# Side-chain swaps in a minibinder against profilin

The target is profilin from saccharomyceta.

Target sequence: MSWNQYTEGIVATGKLDKAAIYSAAGDSLWAETGGFQIAQQEITTIAGGYADPSQLQAHGLHVEGKKYFLLRADDRSIYAKQDDQGIVAVKTKQAIIIAHYPSGVQAQEATAVVEKWADYLIGVGY

Starting minibinder sequence: SLEAFLREQIEEEEERLRRAIEEGRSEAYIEIFRSHNRALREFYERVRRAGGDAEELRRIRRELLDHMAAFMLRLAQEEAAQQ

Modelled complex:
Amino acid sequence: MSWNQYTEGIVATGKLDKAAIYSAAGDSLWAETGGFQIAQQEITTIAGGYADPSQLQAHGLHVEGKKYFLLRADDRSIYAKQDDQGIVAVKTKQAIIIAHYPSGVQAQEATAVVEKWADYLIGVGY
Amino acid sequence: SLEAFLREQIEEEEERLRRAIEEGRSEAYIEIFRSHNRALREFYERVRRAGGDAEELRRIRRELLDHMAAFMLRLAQEEAAQQ
Repeated sequence: MSWNQYTEGIVATGKLDKAAIYSAAGDSLWAETGGFQIAQQEITTIAGGYADPSQLQAHGLHVEGKKYFLLRADDRSIYAKQDDQGIVAVKTKQAIIIAHYPSGVQAQEATAVVEKWADYLIGVGY
Repeated sequence: SLEAFLREQIEEEEERLRRAIEEGRSEAYIEIFRSHNRALREFYERVRRAGGDAEELRRIRRELLDHMAAFMLRLAQEEAAQQ
């Protein structure tokens, strides 16, 4: 199965400019759009934040070496922002979909896209 | 269940198609939804015919996920073209 079509579809909406999909534990990269370079420690911390958000609450969320302020962290959804841009990371049974939205995009539009793609994975059984 | 998911998706996407027609969207836009809805119904029937066959259901899940990705990509491309 090629997950590249999934990340490409997310970016094609125009609401996210970078996307990646990891295993739910954050230890395996399934796909990424070019240039979305998330460090292993960054995704490991995010993956742990669904069950225990304390690290994200204390230190913020880091992606590509940039710090984002945490807006929400629950068992499924982690949202964070830096100025007018942000990160959306949504966990399914087997995966984490993580994407970046640039300045000029409304956060609600970006999060709705990622949540919809997560719904598809969940509904199909992933 | 996969059957329940498809039933829900068919209902939701039929409503989106109805709205697109009422709003007078282009023929190209409307055809994206018509094609998608036909595919969803075909997947739904395949799930019912599978009768709990785990290997066939695994194939259907993979194919359905690929279809969903292609549909969303095609829709995003059409939305951009109409702007």

All structures and outcomes here were computed, and none was confirmed by experiment.

## A70R

A70, on the binder's third helix, only grazed target Q5. Swapping it for arginine made no appreciable difference to the prediction. R70 also just brushed Q5, suggesting that the longer side chain found little to engage. The starting sequence remained the working design, the best so far and the basis for each new variant.

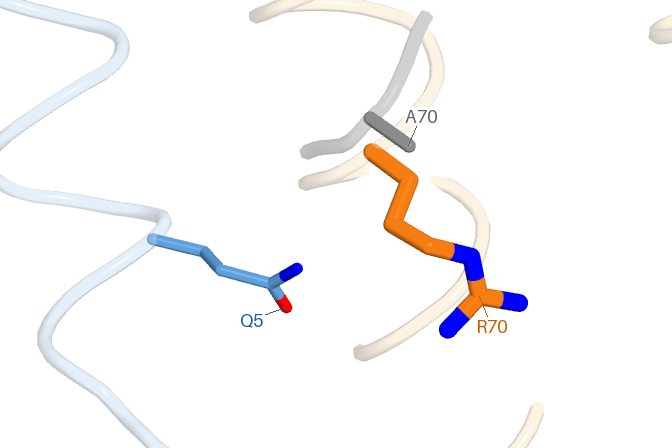
A70R near target Q5, with the old side chain in gray, the new one in orange and target residues in blue. Here and below, any dashes link polar atoms that lie close in one sampled model; the discussion ignores those that don't recur across predictions.

## Q9F

Binder Q9, on helix 1, lightly touched target K116 and Y120. The phenylalanine variant was disfavored by the calculation and set aside. F9 did pack against Y120, so the contacts do not explain the loss.

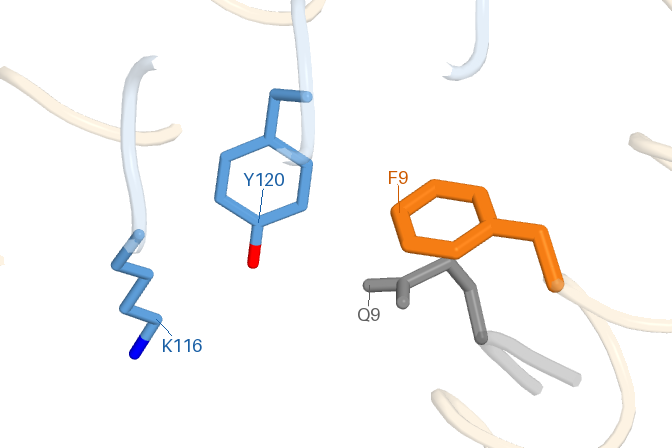
Q9F beside target K116 and Y120.

## Q9F/E12W/E13Y/A76D

On binder helix 1, Q9 skimmed target K116 and Y120, E12 formed a salt bridge with K116, and E13 grazed Y120. A76, on helix 3, rested on target A12 and T13. This variant came out far behind in the prediction and was dropped. It could not be placed reliably on the target. Losing the salt bridge or putting a charge at a snug alanine site may have hurt, but these effects cannot be separated.

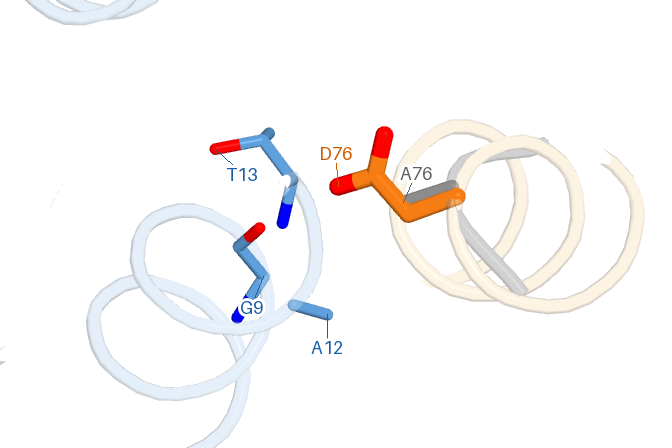
A76D, laid onto the working design's pose, with target G9, A12 and T13.

## D66T

D66, on binder helix 3, made slight contact with target M1 and Q5. With threonine there, the calculation was essentially unmoved, and the swap was not kept. T66 had the same faint contacts, so the negative charge seemed to matter little.

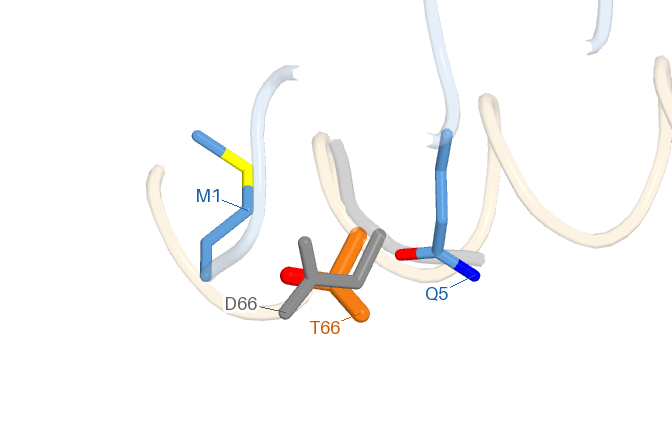
D66T near target M1 and Q5.

## A76L

The methyl group of binder A76 lay against target A12 and T13. The leucine variant was expected to be a weaker binder and was discarded. L76 kept T13 but no longer packed on A12, perhaps because a branched side chain could not settle as closely against this helix.

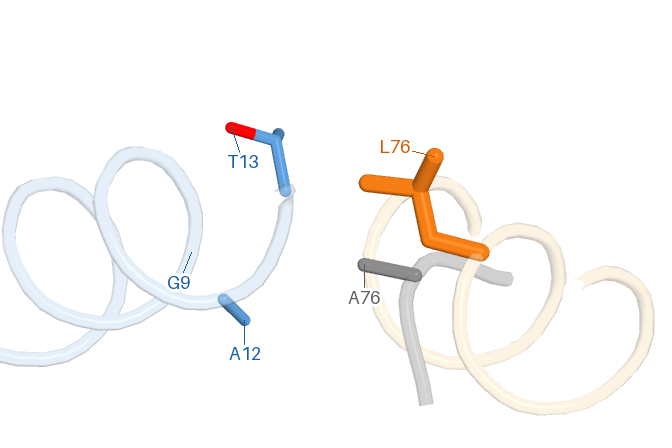
A76L facing target G9, A12 and T13.

## L65Y

L65, on binder helix 3, nestled among target W3, Y6, L121, V124 and Y126, a hydrophobic cluster. The calculation strongly disfavored tyrosine, so leucine stayed.

Y65 retained those partners, added target M1 and S2, and hydrogen-bonded to the backbone of W3. Elsewhere, binder E13 gained a hydrogen bond to target Y120 and binder L73 reached target Q5, while binder R61 and A69 lost their packing on target V124 and Q5, respectively. Accommodating the ring and its hydroxyl may have shifted the binder into a poorer fit despite the added contacts.

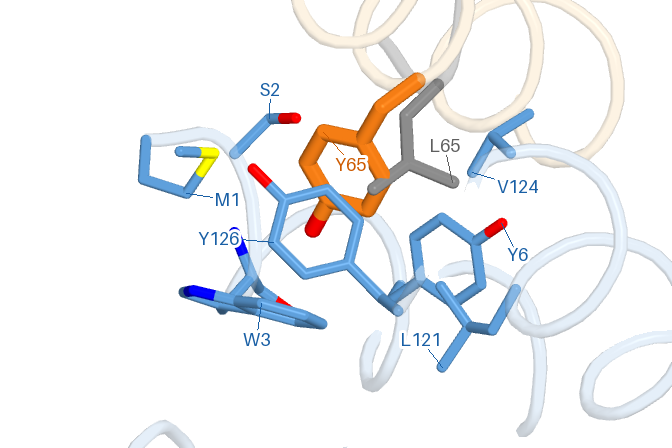
L65Y among target M1, S2, W3, Y6, L121, V124 and Y126.

## F5Q/E12Q/M72I/L73K

On helix 1, binder F5 covered target Y120, G123 and V124, and E12 paired with target K116. On helix 3, M72 lay against target W117 and Y120, and L73 against target G9. The combination fell far behind in the prediction and was abandoned. No dependable pose emerged. Making two hydrophobic contacts polar while removing a salt bridge plausibly cost too much, though no one swap can be blamed.

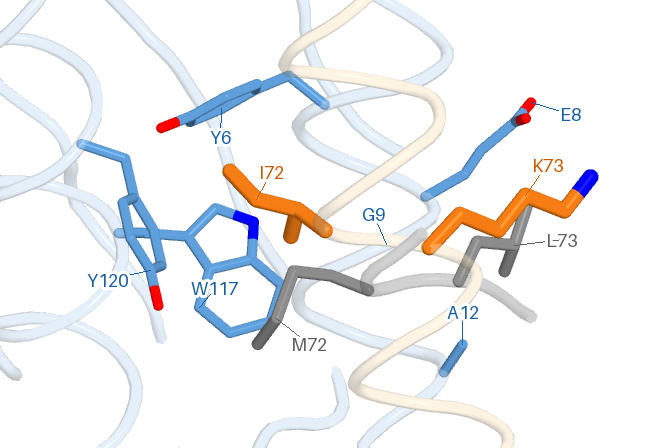
M72I and L73K with target Y6, E8, G9, A12, W117 and Y120.

## E13M

Binder E13, on helix 1, just reached target Y120. The methionine variant finished level in the prediction and was not adopted. M13 engaged Y120 no more than glutamate had, probably leaving its hydrophobic surface unused.

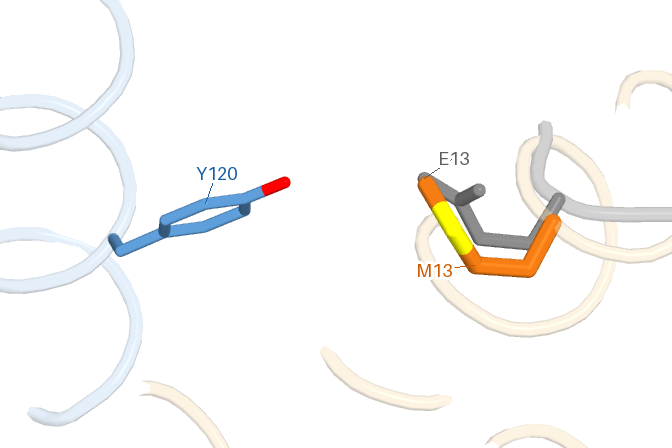
E13M near target Y120.

## F5Y

The ring of binder F5 packed against target Y120, G123 and V124. Tyrosine was expected to weaken binding, and phenylalanine was retained. Y5 held on to G123 and V124 but lost Y120, suggesting that the added hydroxyl moved the ring away from its aromatic partner.

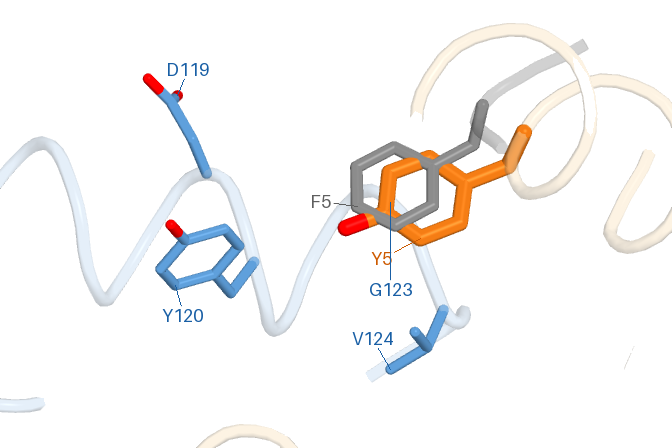
F5Y beside target D119, Y120, G123 and V124.

## A76H

Binder A76 sat against target A12 and T13. Histidine came out behind in the prediction and was not kept. Like leucine, it packed on T13 and lost A12. Two chemically different side chains giving the same result pointed to size as the likely problem.

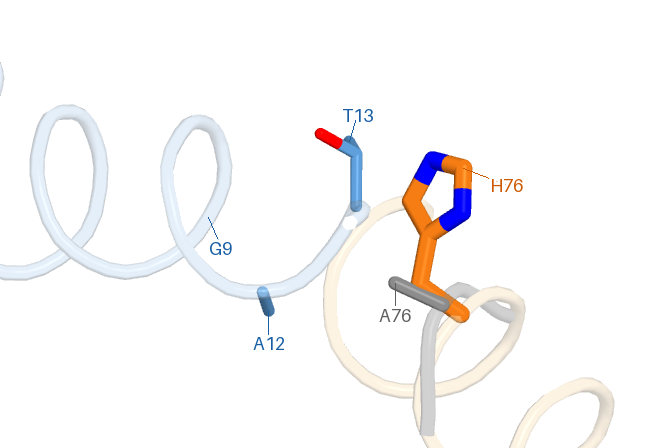
A76H facing target G9, A12 and T13.

## L2F/E12Q/E13Y/A69W

On helix 1, binder L2 brushed target G123 and V124, E12 bridged to target K116, and E13 grazed target Y120. A69, on helix 3, was tucked against target Q5, Y6 and W117. The variant was heavily disfavored by the calculation and rejected. Its position on the target was uncertain. Tryptophan may have been too large for the space at 69, but the lost salt bridge and the other swaps could also have contributed.

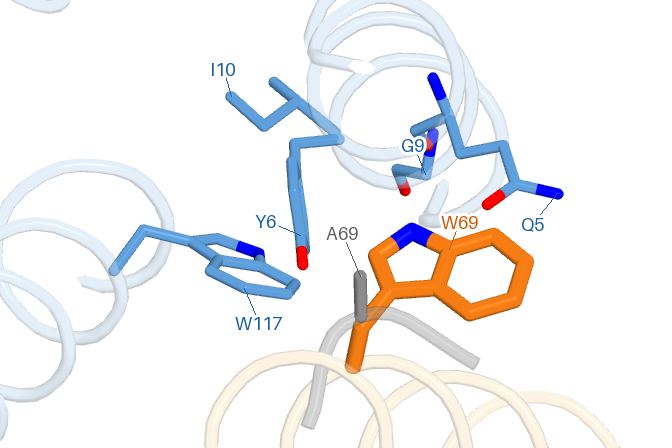
A69W with target Q5, Y6, G9, I10 and W117.

## E12V/E42D/D66F/M72F

Binder E12 paired with target K116, while E42, on helix 2, had no consistent target contact. On helix 3, D66 skimmed target M1 and Q5, and M72 packed on target W117 and Y120. This variant was expected to be a weaker binder and was set aside.

Neither V12 nor D42 made steady contact. F66 packed on target M1, S2 and W3, and F72 kept methionine's partners. The missing salt bridge was a plausible cause, since every variant lacking E12 fell behind, although that residue was never swapped alone.

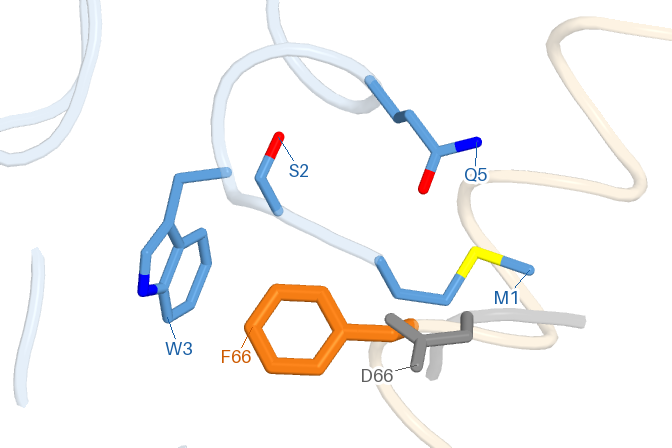
D66F near target M1, S2, W3 and Q5.

## L65V

Binder L65 contacted target W3, Y6, L121, V124 and Y126. Shortening it to valine left the prediction about where it was, and leucine stayed. V65 lost Y6 but kept the rest, so a smaller nonpolar side chain apparently served the cluster adequately.

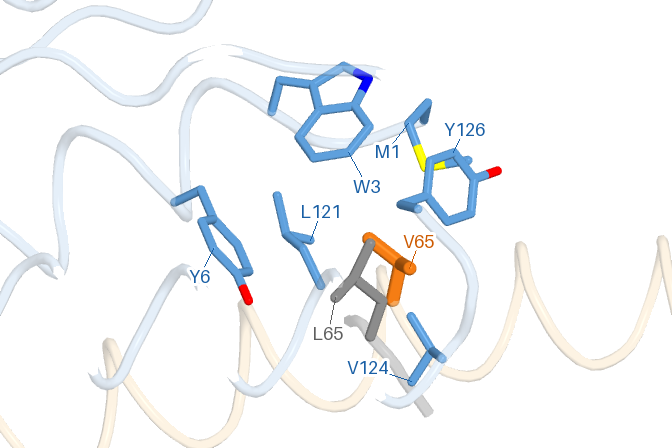
L65V among target M1, W3, Y6, L121, V124 and Y126.

## F5H/R61M/L65R/A69L

Binder F5 lay on target Y120, G123 and V124. On helix 3, R61 packed on target V124 and hydrogen-bonded to its backbone, L65 occupied the hydrophobic cluster, and A69 met target Q5, Y6 and W117. The prediction put this variant far behind, and it was dropped. It yielded no trustworthy pose. A charge in the cluster, a lost hydrogen bond, a more polar ring at 5 and crowding at 69 were all possible causes.

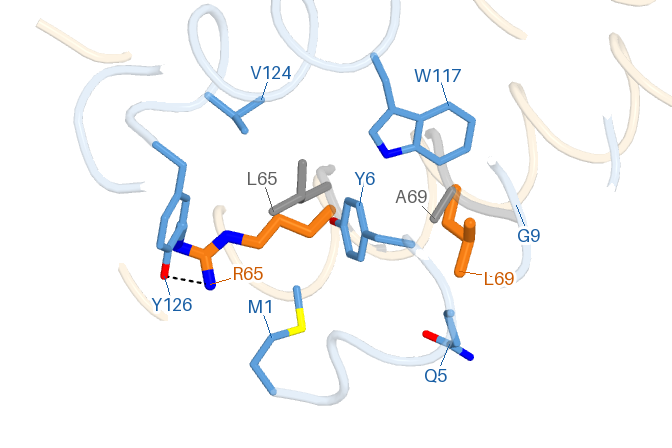
L65R and A69L with target M1, Q5, Y6, G9, W117, V124 and Y126.

## M68G

M68, on binder helix 3, packed against target Y120. The glycine variant was strongly favored by the calculation and became the working design.

G68 itself only brushed target Y6 and Y120, but its neighbors gained hydrogen bonds. The backbone of binder L64 bonded to target Y120, and the backbones of binder L65 and A69 bonded to target Y6. L65 gave up its packing on target L121 and V124. Methionine had probably acted as a spacer, and removing it let the two tyrosines reach the binder's main chain. Glycine usually destabilizes a helix, but here the closer fit appeared to matter more.

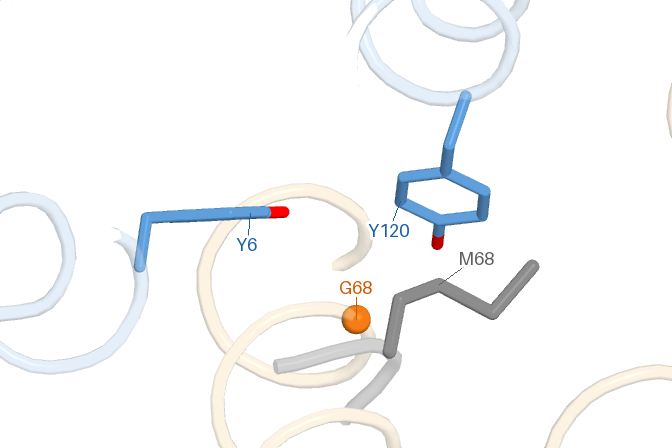
M68G beside target Y6 and Y120.

## H67M/A69G/A70R/M72R

All four positions lay on binder helix 3. H67 grazed target Y120, and A70 grazed target Q5. A69 now packed on target S2, Q5 and Y6, with its backbone bonded to Y6, while M72 rested on target W117 and Y120. The variant came out ahead in the prediction, and all four swaps joined M68G in the working design.

M67 and R70 remained marginal contacts. G69 shed alanine's packing but kept the hydrogen bond, and R72 packed on target Y6 as well as W117 and Y120. Packing on target S2 was gained by binder L65 and lost by binder D66. A second glycine may have eased the close approach, and arginine can lie well along aromatic rings, but the gain belonged to the group as a whole.

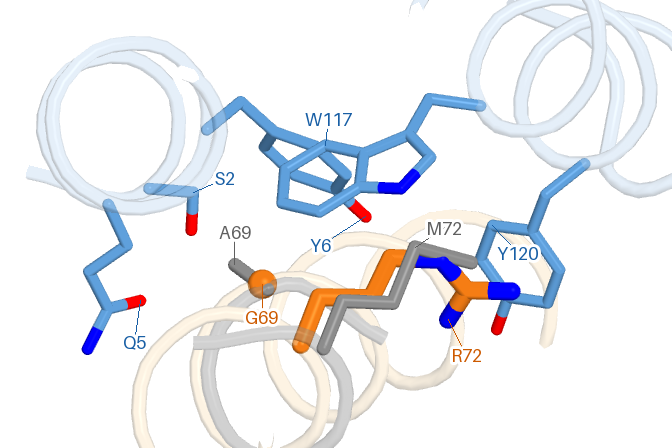
M72R and A69G with target S2, Q5, Y6, W117 and Y120.

## A80R

A80, near the end of binder helix 3, lightly touched target A12. Arginine was neither favored nor disfavored by the calculation, and alanine stayed. R80 hydrogen-bonded to the backbone of A12, but a bond at this exposed edge may have offered little over one to water.

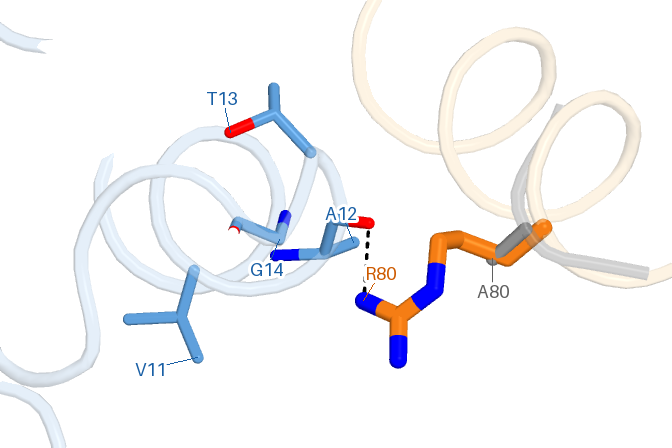
A80R near target V11, A12, T13 and G14.

## L65F

In the working design, binder L65 packed on target S2, W3, Y6 and Y126, with its backbone bonded to Y6. The phenylalanine variant was expected to bind about as well and was not adopted. F65 preserved these contacts and added target L121. Its contrast with tyrosine could reflect the absent hydroxyl or the altered fit after the intervening swaps.

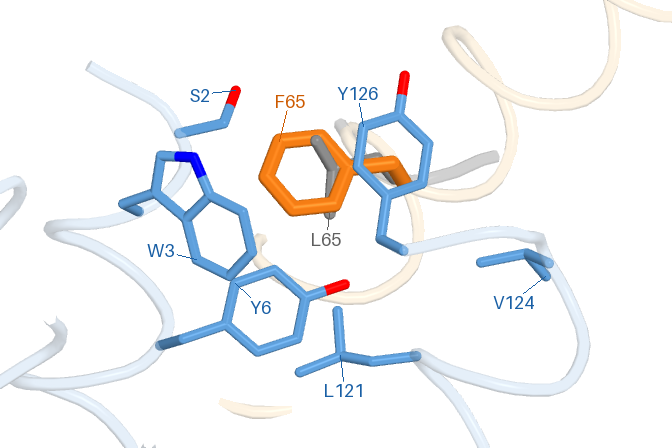
L65F among target S2, W3, Y6, L121, V124 and Y126.

## Q77R

Binder Q77, on helix 3, skimmed target A12. With arginine the prediction hardly changed, so glutamine remained. R77 formed a salt bridge with target E8, while binder L65 lost its packing on target S2. The bridge may have been too exposed to add much, or the two changes may have canceled.

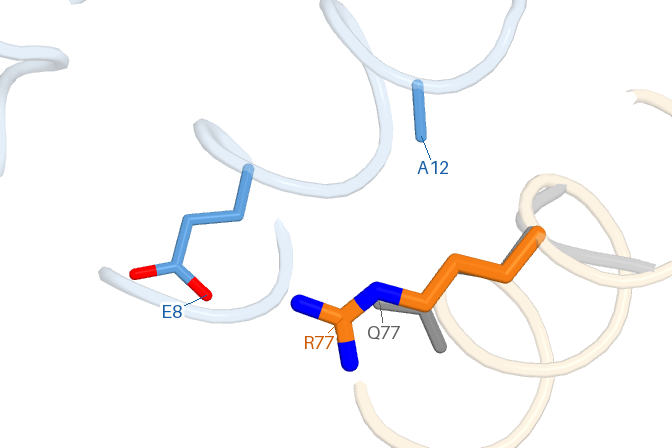
Q77R near target E8 and A12.

## The final design

The best design overall carried H67M/M68G/A69G/A70R/M72R. It came out far ahead of the start in the prediction, with a confidently modelled interface.

Final sequence: SLEAFLREQIEEEEERLRRAIEEGRSEAYIEIFRSHNRALREFYERVRRAGGDAEELRRIRRELLDMGGRFRLRLAQEEAAQQ

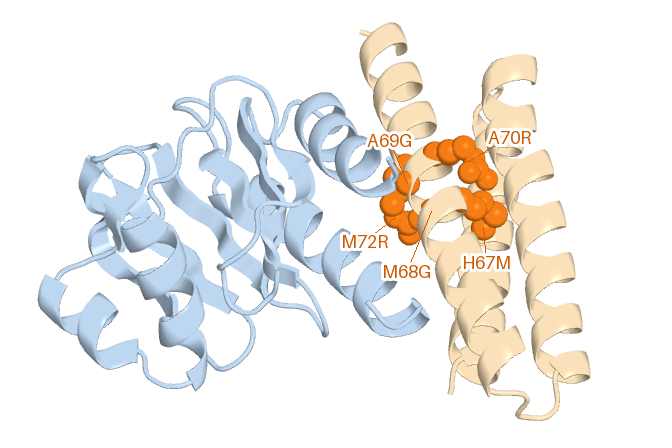
The final complex, with the target in pale blue, the binder in pale orange and the side chains that differ from the start as orange spheres.

## What profilin wants from a binder

The predictions favored a helix lying close against target Y6 and Y120, with both tyrosines hydrogen-bonding to the binder's backbone. Glycine at binder position 68 gave the clearest gain. Glycine at 69 and arginine at 72, the latter against target Y6, W117 and Y120, were favored as part of a group.

Around this center, the predictions favored phenylalanine over tyrosine at binder position 5, alanine over larger residues at 76, and a nonpolar side chain at 65, where leucine, valine and phenylalanine were all tolerated. The final model also kept binder E12 paired with target K116, binder R61 bonded to the backbone of target V124, and binder L73 against target Q5, E8 and G9, though none of these was tested alone.

The calculations argued against tyrosine at binder position 65, phenylalanine at 9, and combinations that removed E12 or enlarged 69. Single swaps at peripheral positions 13, 66, 70, 77 and 80 changed little, even when they added a hydrogen bond or salt bridge. The largest predicted gain came from removing a side chain at the center of the interface.